Student: How does a small helical protein grip a surface crowded with lysines and arginines, with a few glutamates among them? That is the problem at this site on arsenate reductase.

The target: MTDFPVTIFHNPKCGTSRNTLAIIEAAGYAPTVVEYLKTGWTLEQLKDLAARTGVGARGLLRVKGTPAEELGLTDPAIADDAILAAMVEHPILVERPIVVTPKGAVLARPKERVLDVLDRQPPADAS

The starting minibinder: MSRRRRRRKRRLLRRYRRLRRIVRREYRLLRRRGVSRETIEDLIDMVRDSYDDLEDDDVNDSELNDFEEEFDSFVDMFRKLRRRRRR

The predicted pose of the binder on its target:
């Protein structure tokens, strides 16, 4: 009798992350909230998320407010594996939030993209 | 992004920058009113995080509305902290 599990990789100081969580809760879910800045990432996890979100390693790269540029990660020639390795060392480099459900994974930027991976909708005024 | 949307975004970025500066400037006053260091720093961090997100890329009108609502909530939070009494 397992419900539809929803996991959000969450930064509570990020407005988009908080708003996405609010959409998930308004739709009636009790999501697993992972504060990735505290728990960190594994390389395997990041490879999986880069693939399943469809945005790739560079699409997951958070530049503003992080050391991404100083670490040389914005250079278009740098390999995806180098970006992912840096994300393991510096969890803040991963863009947020990421939402994973049985329907798939999404980088919820803008927040409404989370609806693509939910099987219920919040009330109409939640968007 | 439309010219009107870019102007709206620039105005909002200026408001976020100003709020962060004001909260930092009033740090000692807030501490004297009994506001914890953690509370003040969390507000500063949230304002900065929102500014960085807003600055980063093209934003649609829905996102701009979200950032404006969030800014207003930060102002309300700050005003409540300023009204605290030490007693």
């Amino acid at each position: 009798m397992t419900d539809f599990p929803v996991t959000i990789f969450h930064n509570p100081k990020c407005g988009t992350s908080r708003n996405t969580l609010a959409i998930i809760e308004a739709a009636g879910y009790a999501p697993t909230v992972v504060e990735y800045l505290k728990t960190g990432w594994t390389l395997e996890q990041l490879k999986d998320l880069a693939a399943r979100t469809g945005v790739g390693a560079r699409g997951l790269l958070r530049v503003k407010g992080t050391p991404a540029e100083e670490l040389g990660l914005t250079d278009p020639a740098i390999a995806d594996d180098a970006i992912l390795a840096a994300m393991v060392e510096h969890p803040i480099l991963v863009e947020r939030p990421i939402v994973v459900t049985p329907k798939g994974a999404v980088l919820a930027r803008p927040k409404e993209r989370v609806l693509d991976v939910l099987d219920r909708q919040p009330p109409a005024d939640a968007s | 992004m439309s010219r009107r949307r870019r102007r709206r975004k620039r105005r909002l970025l200026r408001r976020y920058r100003r709020l962060r500066r004001i909260v930092r400037r009033e740090y000692r006053l807030l501490r004297r009113r009994g506001v914890s260091r953690e509370t003040i720093e969390d507000l500063i961090d949230m304002v900065r995080d929102s500014y960085d997100d807003l600055e980063d890329d093209d934003v649609n009108d829905s996102e701009l509305n979200d950032f404006e609502e969030e800014f207003d909530s930060f102002v309300d939070m700050f005003r409540k902290l300023r009204r605290r009494r030490r007693r």

Tutor: Those side chains offer both charged tips and greasy stems. However plausible they seem, the structures and binding effects here are computed, not measured. Each swap alters the working design, meaning the best binder so far.

Student: The binder's Asp42 and Asp66 form salt bridges with target Lys13 and Lys111 respectively, while its Ser62 has no steady partner. Are Asp42 to Trp, Ser62 to Lys and Asp66 to Glu tolerated together?

Tutor: No, predicted affinity falls sharply, and no reliable binding pose emerges. Losing the Lys13 bridge may contribute, but the swaps can't be separated.

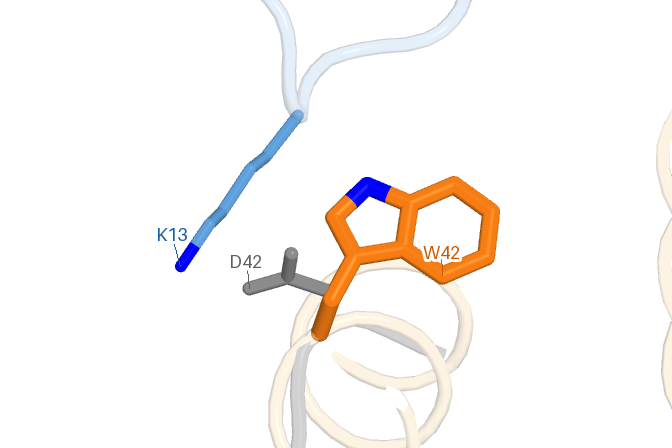
Asp42 to Trp near target Lys13, overlaid on the earlier pose, with the old side chain gray, the new orange and target residues blue. Only one of the repeated predictions is pictured each time, with dashes for its possible hydrogen bonds; a bond that most other predictions lack is treated as absent in the text.

Student: Asp45, in helix 2, rests against target Lys13 and pairs with its charge. What's the likely effect of Asp45 to Gln?

Tutor: Likely a large loss in binding, with the binder's placement uncertain. Glutamine is polar but neutral, which suggests that negative charge matters here.

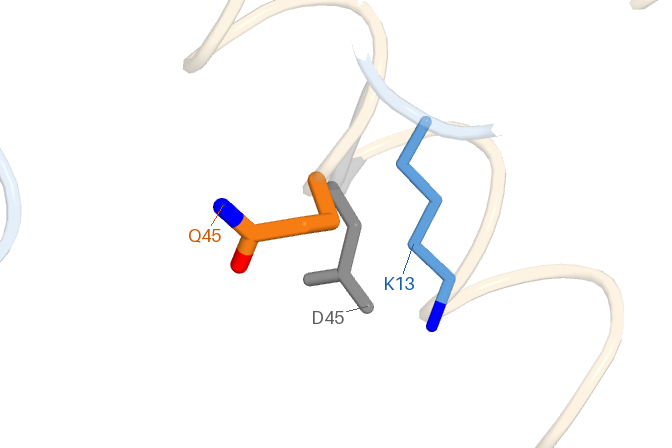
Asp45 to Gln beside target Lys13.

Student: Glu63, in helix 3, grazes target Pro110. Can you tell me whether Glu63 to Leu damages the interface?

Tutor: Yes, predicted binding suffers. Leucine finds no steady partner. So faint a contact explains little, though the acid may help through longer-range attraction.

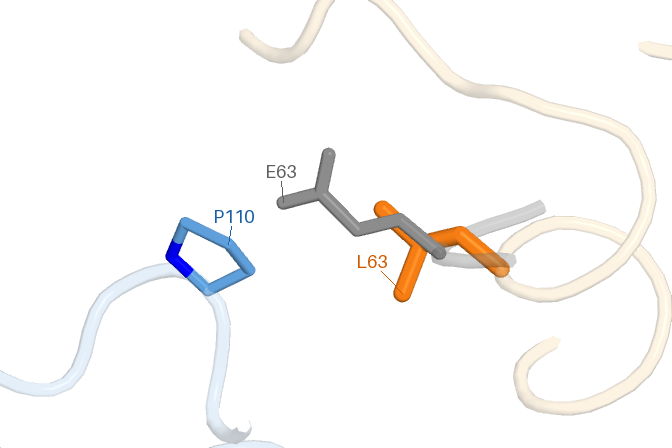
Glu63 to Leu beside target Pro110.

Student: Asp49 lies against target Lys13 and Cys14 and bridges to Arg62 and Arg96. Binder Glu70 pairs with target Arg18. Does affinity survive Asp49 to Tyr and Glu70 to His, plus Ser62 to Lys at that unengaged position?

Tutor: No, it is predicted to drop steeply, leaving no dependable pose. Removing two acids that face arginines is a plausible cause.

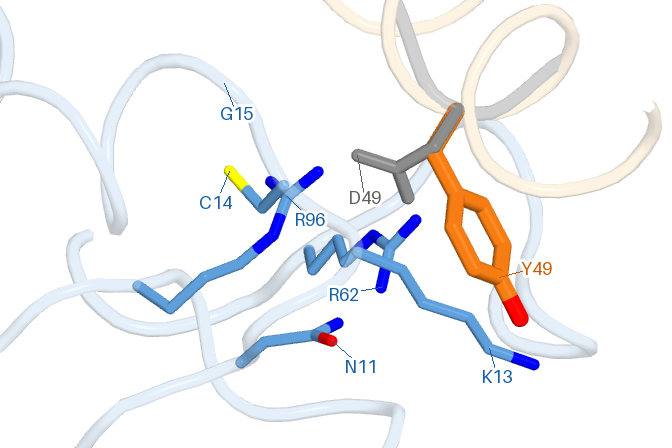
Asp49 to Tyr on the earlier pose, among target Asn11, Lys13, Cys14, Gly15, Arg62 and Arg96.

Student: What should I expect from Asp42 to Glu, Glu70 to Arg and Phe74 to Glu? The original acids pair with target Lys13 and Arg18, and the phenylalanine brushes Arg18.

Tutor: Much weaker predicted binding, without a settled pose. The new arginine may repel target Arg18, although any of the swaps could contribute.

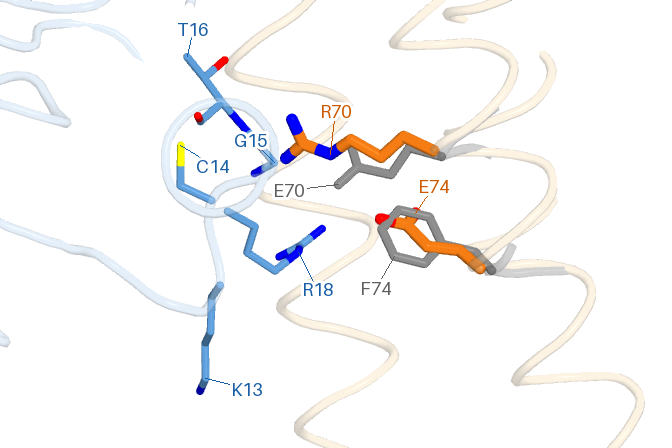
Glu70 to Arg and Phe74 to Glu on the earlier pose, with target Lys13, Cys14, Gly15, Thr16 and Arg18.

Student: Glu55, in the binder's loop, bridges to target Lys64, while binder Ser62 lacks a partner. Do Glu55 to Trp and Ser62 to Glu harm the interface?

Tutor: Yes, modelled binding suffers badly, and the arrangement becomes uncertain. Tryptophan cannot replace the salt bridge, which may be part of the reason.

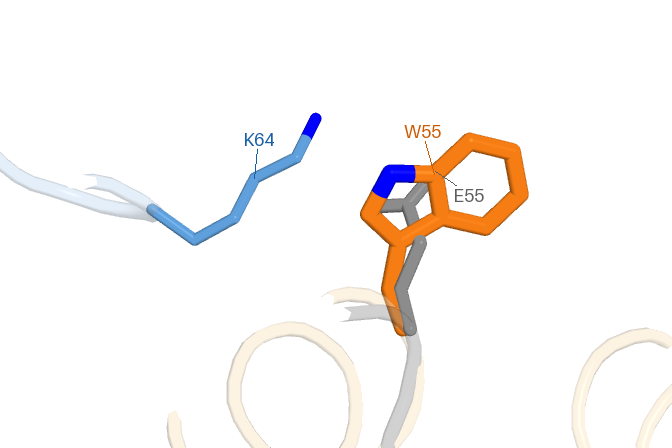
Glu55 to Trp on the earlier pose, beside target Lys64.

Student: Met46, in helix 2, leans on target Lys13. Is Met46 to Trp tolerated?

Tutor: No, much of the predicted affinity is lost, along with any clear pose. A bulky, rigid ring probably fits poorly where flexible methionine can adapt.

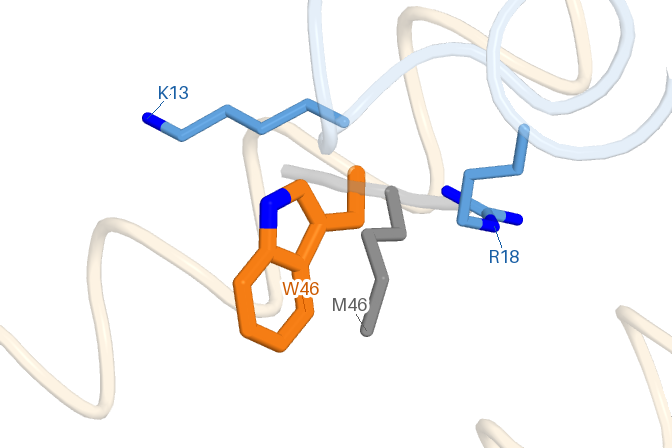
Met46 to Trp near target Lys13 and Arg18.

Student: Asp52 touches target Lys64, Glu55 pairs with that lysine, and Glu63 skims target Pro110. What's the likely effect of Asp52 to Glu, Glu55 to Tyr and Glu63 to Ser?

Tutor: A large predicted loss. Glu52 and Tyr55 both lie against the lysine, but the salt bridge is gone, and Ser63 has no lasting contact. Packing may be a poor substitute for that charge pair.

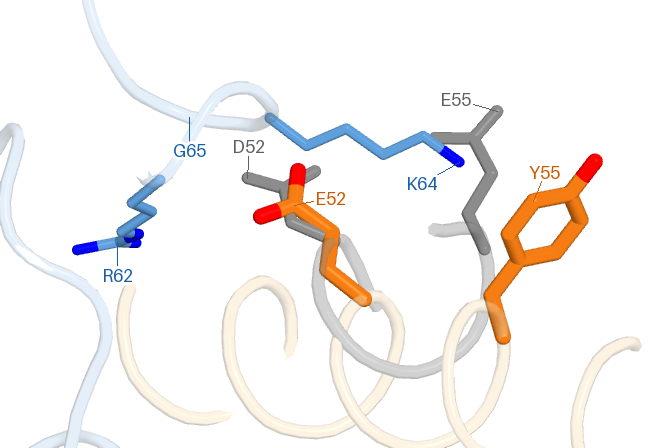
Asp52 to Glu and Glu55 to Tyr near target Arg62, Lys64 and Gly65.

Student: Does Asp49 to Ser damage the interface, given the aspartate's contacts with target Lys13, Cys14, Arg62 and Arg96?

Tutor: Yes, binding is expected to weaken. Serine keeps only a hydrogen bond to Arg96, and binder Asp45 stops packing against Lys13. A hydroxyl apparently cannot replace a charge shared between arginines.

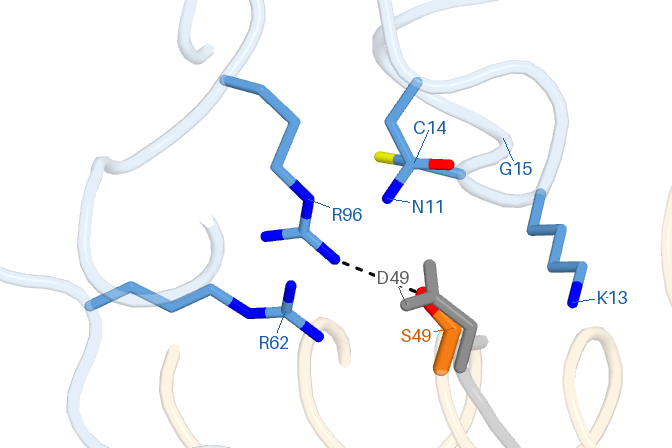
Asp49 to Ser among target Asn11, Lys13, Cys14, Gly15, Arg62 and Arg96.

Student: Take that same arginine-bridging aspartate, and the glutamate paired with target Lys64. Are Asp49 to Glu and Glu55 to Asp tolerated?

Tutor: Yes, and predicted affinity even improves, so this becomes the working design. Both keep their salt bridges. Glu49 still touches target Lys13, leaves Cys14 and hydrogen-bonds to Asn11, while binder Asp42 gains packing against Lys13. The new lengths may position the same charges better, though neither swap is isolated.

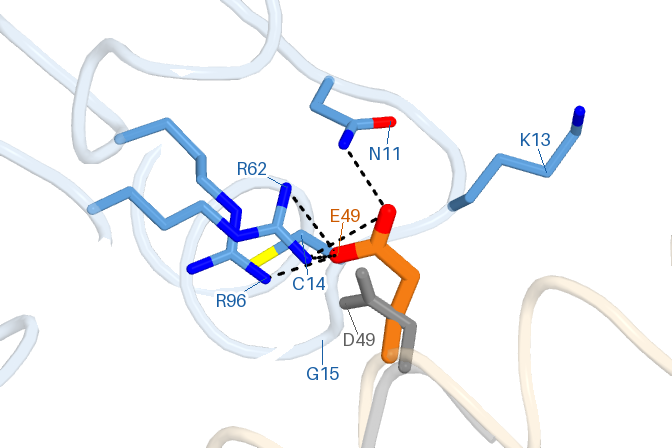
Asp49 to Glu among target Asn11, Lys13, Cys14, Gly15, Arg62 and Arg96.

Student: Asp42 now has both packing and a salt bridge with target Lys13. What does Asp42 to Tyr do?

Tutor: Predicted binding falls a long way. Tyrosine keeps the packing but loses the bridge, so charge seems to be the valuable part.

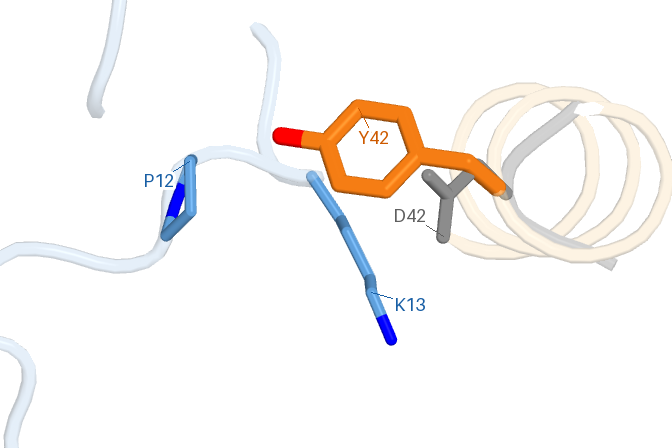
Asp42 to Tyr beside target Pro12 and Lys13.

Student: Asp52, in helix 2, touches target Lys64 without a salt bridge. Does Asp52 to Leu hurt?

Tutor: No, it benefits modelled binding and joins the working design. Leucine contacts target Lys64 and Gly65, although binder Glu49 loses its hydrogen bond to target Asn11. A nonpolar side chain probably suits the lysine's stem and the neighbouring glycine.

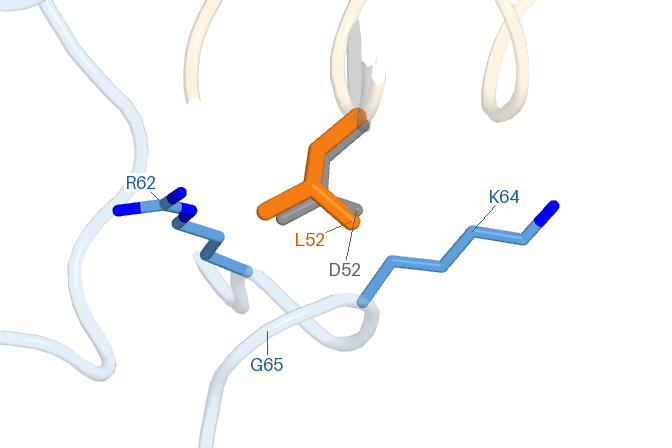
Asp52 to Leu near target Arg62, Lys64 and Gly65.

Student: Asp45 touches and pairs with target Lys13. In the binder's loop, Asp56 rests on target Lys64 and Asn60 has no steady contact. Are Asp45 to Glu, Asp56 to Arg and Asn60 to Val tolerated?

Tutor: Yes, computed affinity rises, and all three carry forward. Glu45 touches Lys13 without the bridge, and Val60 stays unengaged. Arg56 bridges to target Glu95, despite sitting near target Arg62, Arg96 and Arg109. Binder Glu63 settles against target Pro110, and binder Asp66 nears target Glu112, a like charge. The new bridge may outweigh the repulsions, but credit belongs to the set.

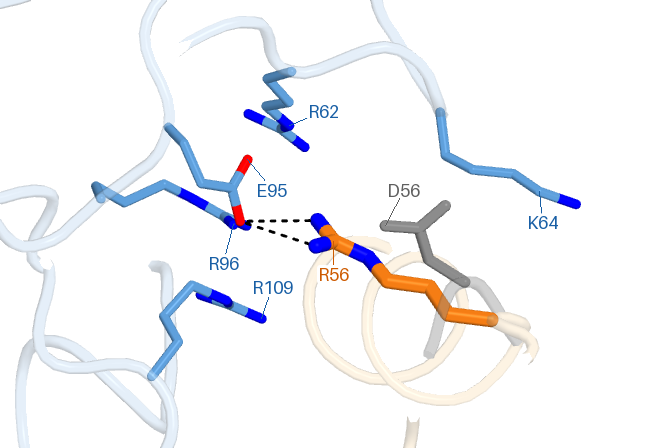
Asp56 to Arg among target Arg62, Lys64, Glu95, Arg96 and Arg109.

Student: Glu45 touches target Lys13, Asp55 holds target Lys64 by a salt bridge and a backbone hydrogen bond, and Phe74 grazes target Arg18. What's the likely effect of Glu45 to Ala, Asp55 to Gln and Phe74 to Tyr?

Tutor: A severe predicted loss, with no trustworthy pose. Neutralizing two acids beside lysines could explain it.

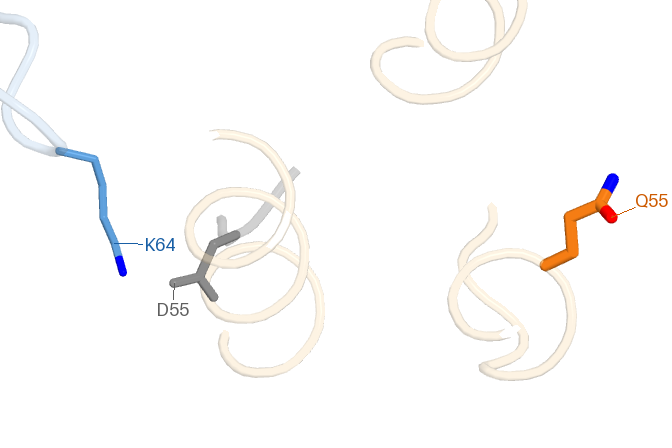
Asp55 to Gln on the earlier pose, beside target Lys64.

Student: Asp42 and Met46 both contact target Lys13, and Asp55 holds target Lys64. Would Asp42 to Tyr, Met46 to Asp and Asp55 to Glu damage the interface?

Tutor: Yes, predicted binding suffers greatly, and the binder cannot be placed reliably. Tyr42 is costly even alone, so the other swaps' roles remain unclear.

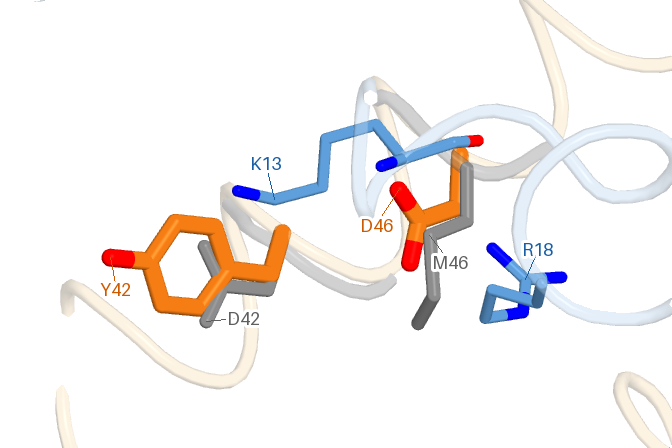
Met46 to Asp and Asp42 to Tyr on the earlier pose, near target Lys13 and Arg18.

Student: Asp66, in helix 3, touches and bridges to target Lys111, close to Glu112. Is Asp66 to Ser tolerated?

Tutor: No, expected affinity drops sharply. Serine makes no steady contact, and binder Glu63 slips off target Pro110, though binder Leu52 regains contact with target Lys64. The bridge probably anchors this helix.

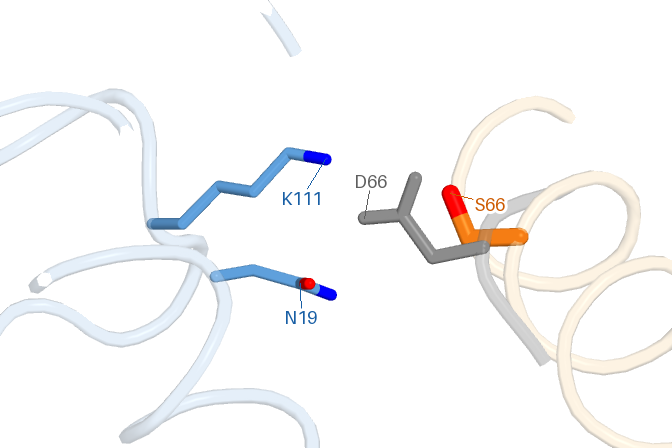
Asp66 to Ser near target Asn19 and Lys111.

Student: Which design is best overall?

Tutor: The one carrying Asp45 to Glu, Asp49 to Glu, Asp52 to Leu, Glu55 to Asp, Asp56 to Arg and Asn60 to Val. It is predicted to bind far better than the start, with a confidently modelled interface.

Its sequence: MSRRRRRRKRRLLRRYRRLRRIVRREYRLLRRRGVSRETIEDLIEMVRESYLDLDRDDVVDSELNDFEEEFDSFVDMFRKLRRRRRR

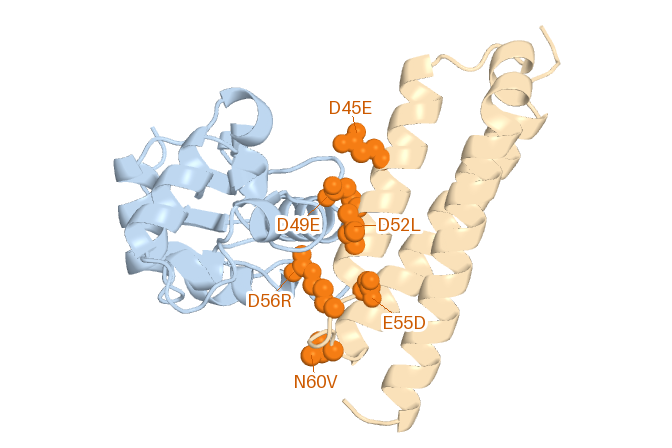
The final complex, with the target pale blue, the binder pale orange and changed side chains as orange spheres.

Student: What does this target want from a binder?

Tutor: The predictions favor acids facing its positive residues. Naming binder before target, that means Asp42 and Glu45 at Lys13, Glu49 at Arg62 and Arg96, Asp55 at Lys64, and Asp66 at Lys111. Asp53 at Arg96 and Arg109, and Glu70 at Arg18, also form bridges, though neither is tested alone.

For packing, they favor flexible Met46 at Lys13, nonpolar Leu52 at Gly65, and keeping Glu63 at Pro110. Positive Arg56 can pair with target Glu95, though its support comes from a combined swap. They disfavor neutralizing the bridging acids or putting bulky aromatics at binder positions 42 and 46, and possibly at 49 and 55.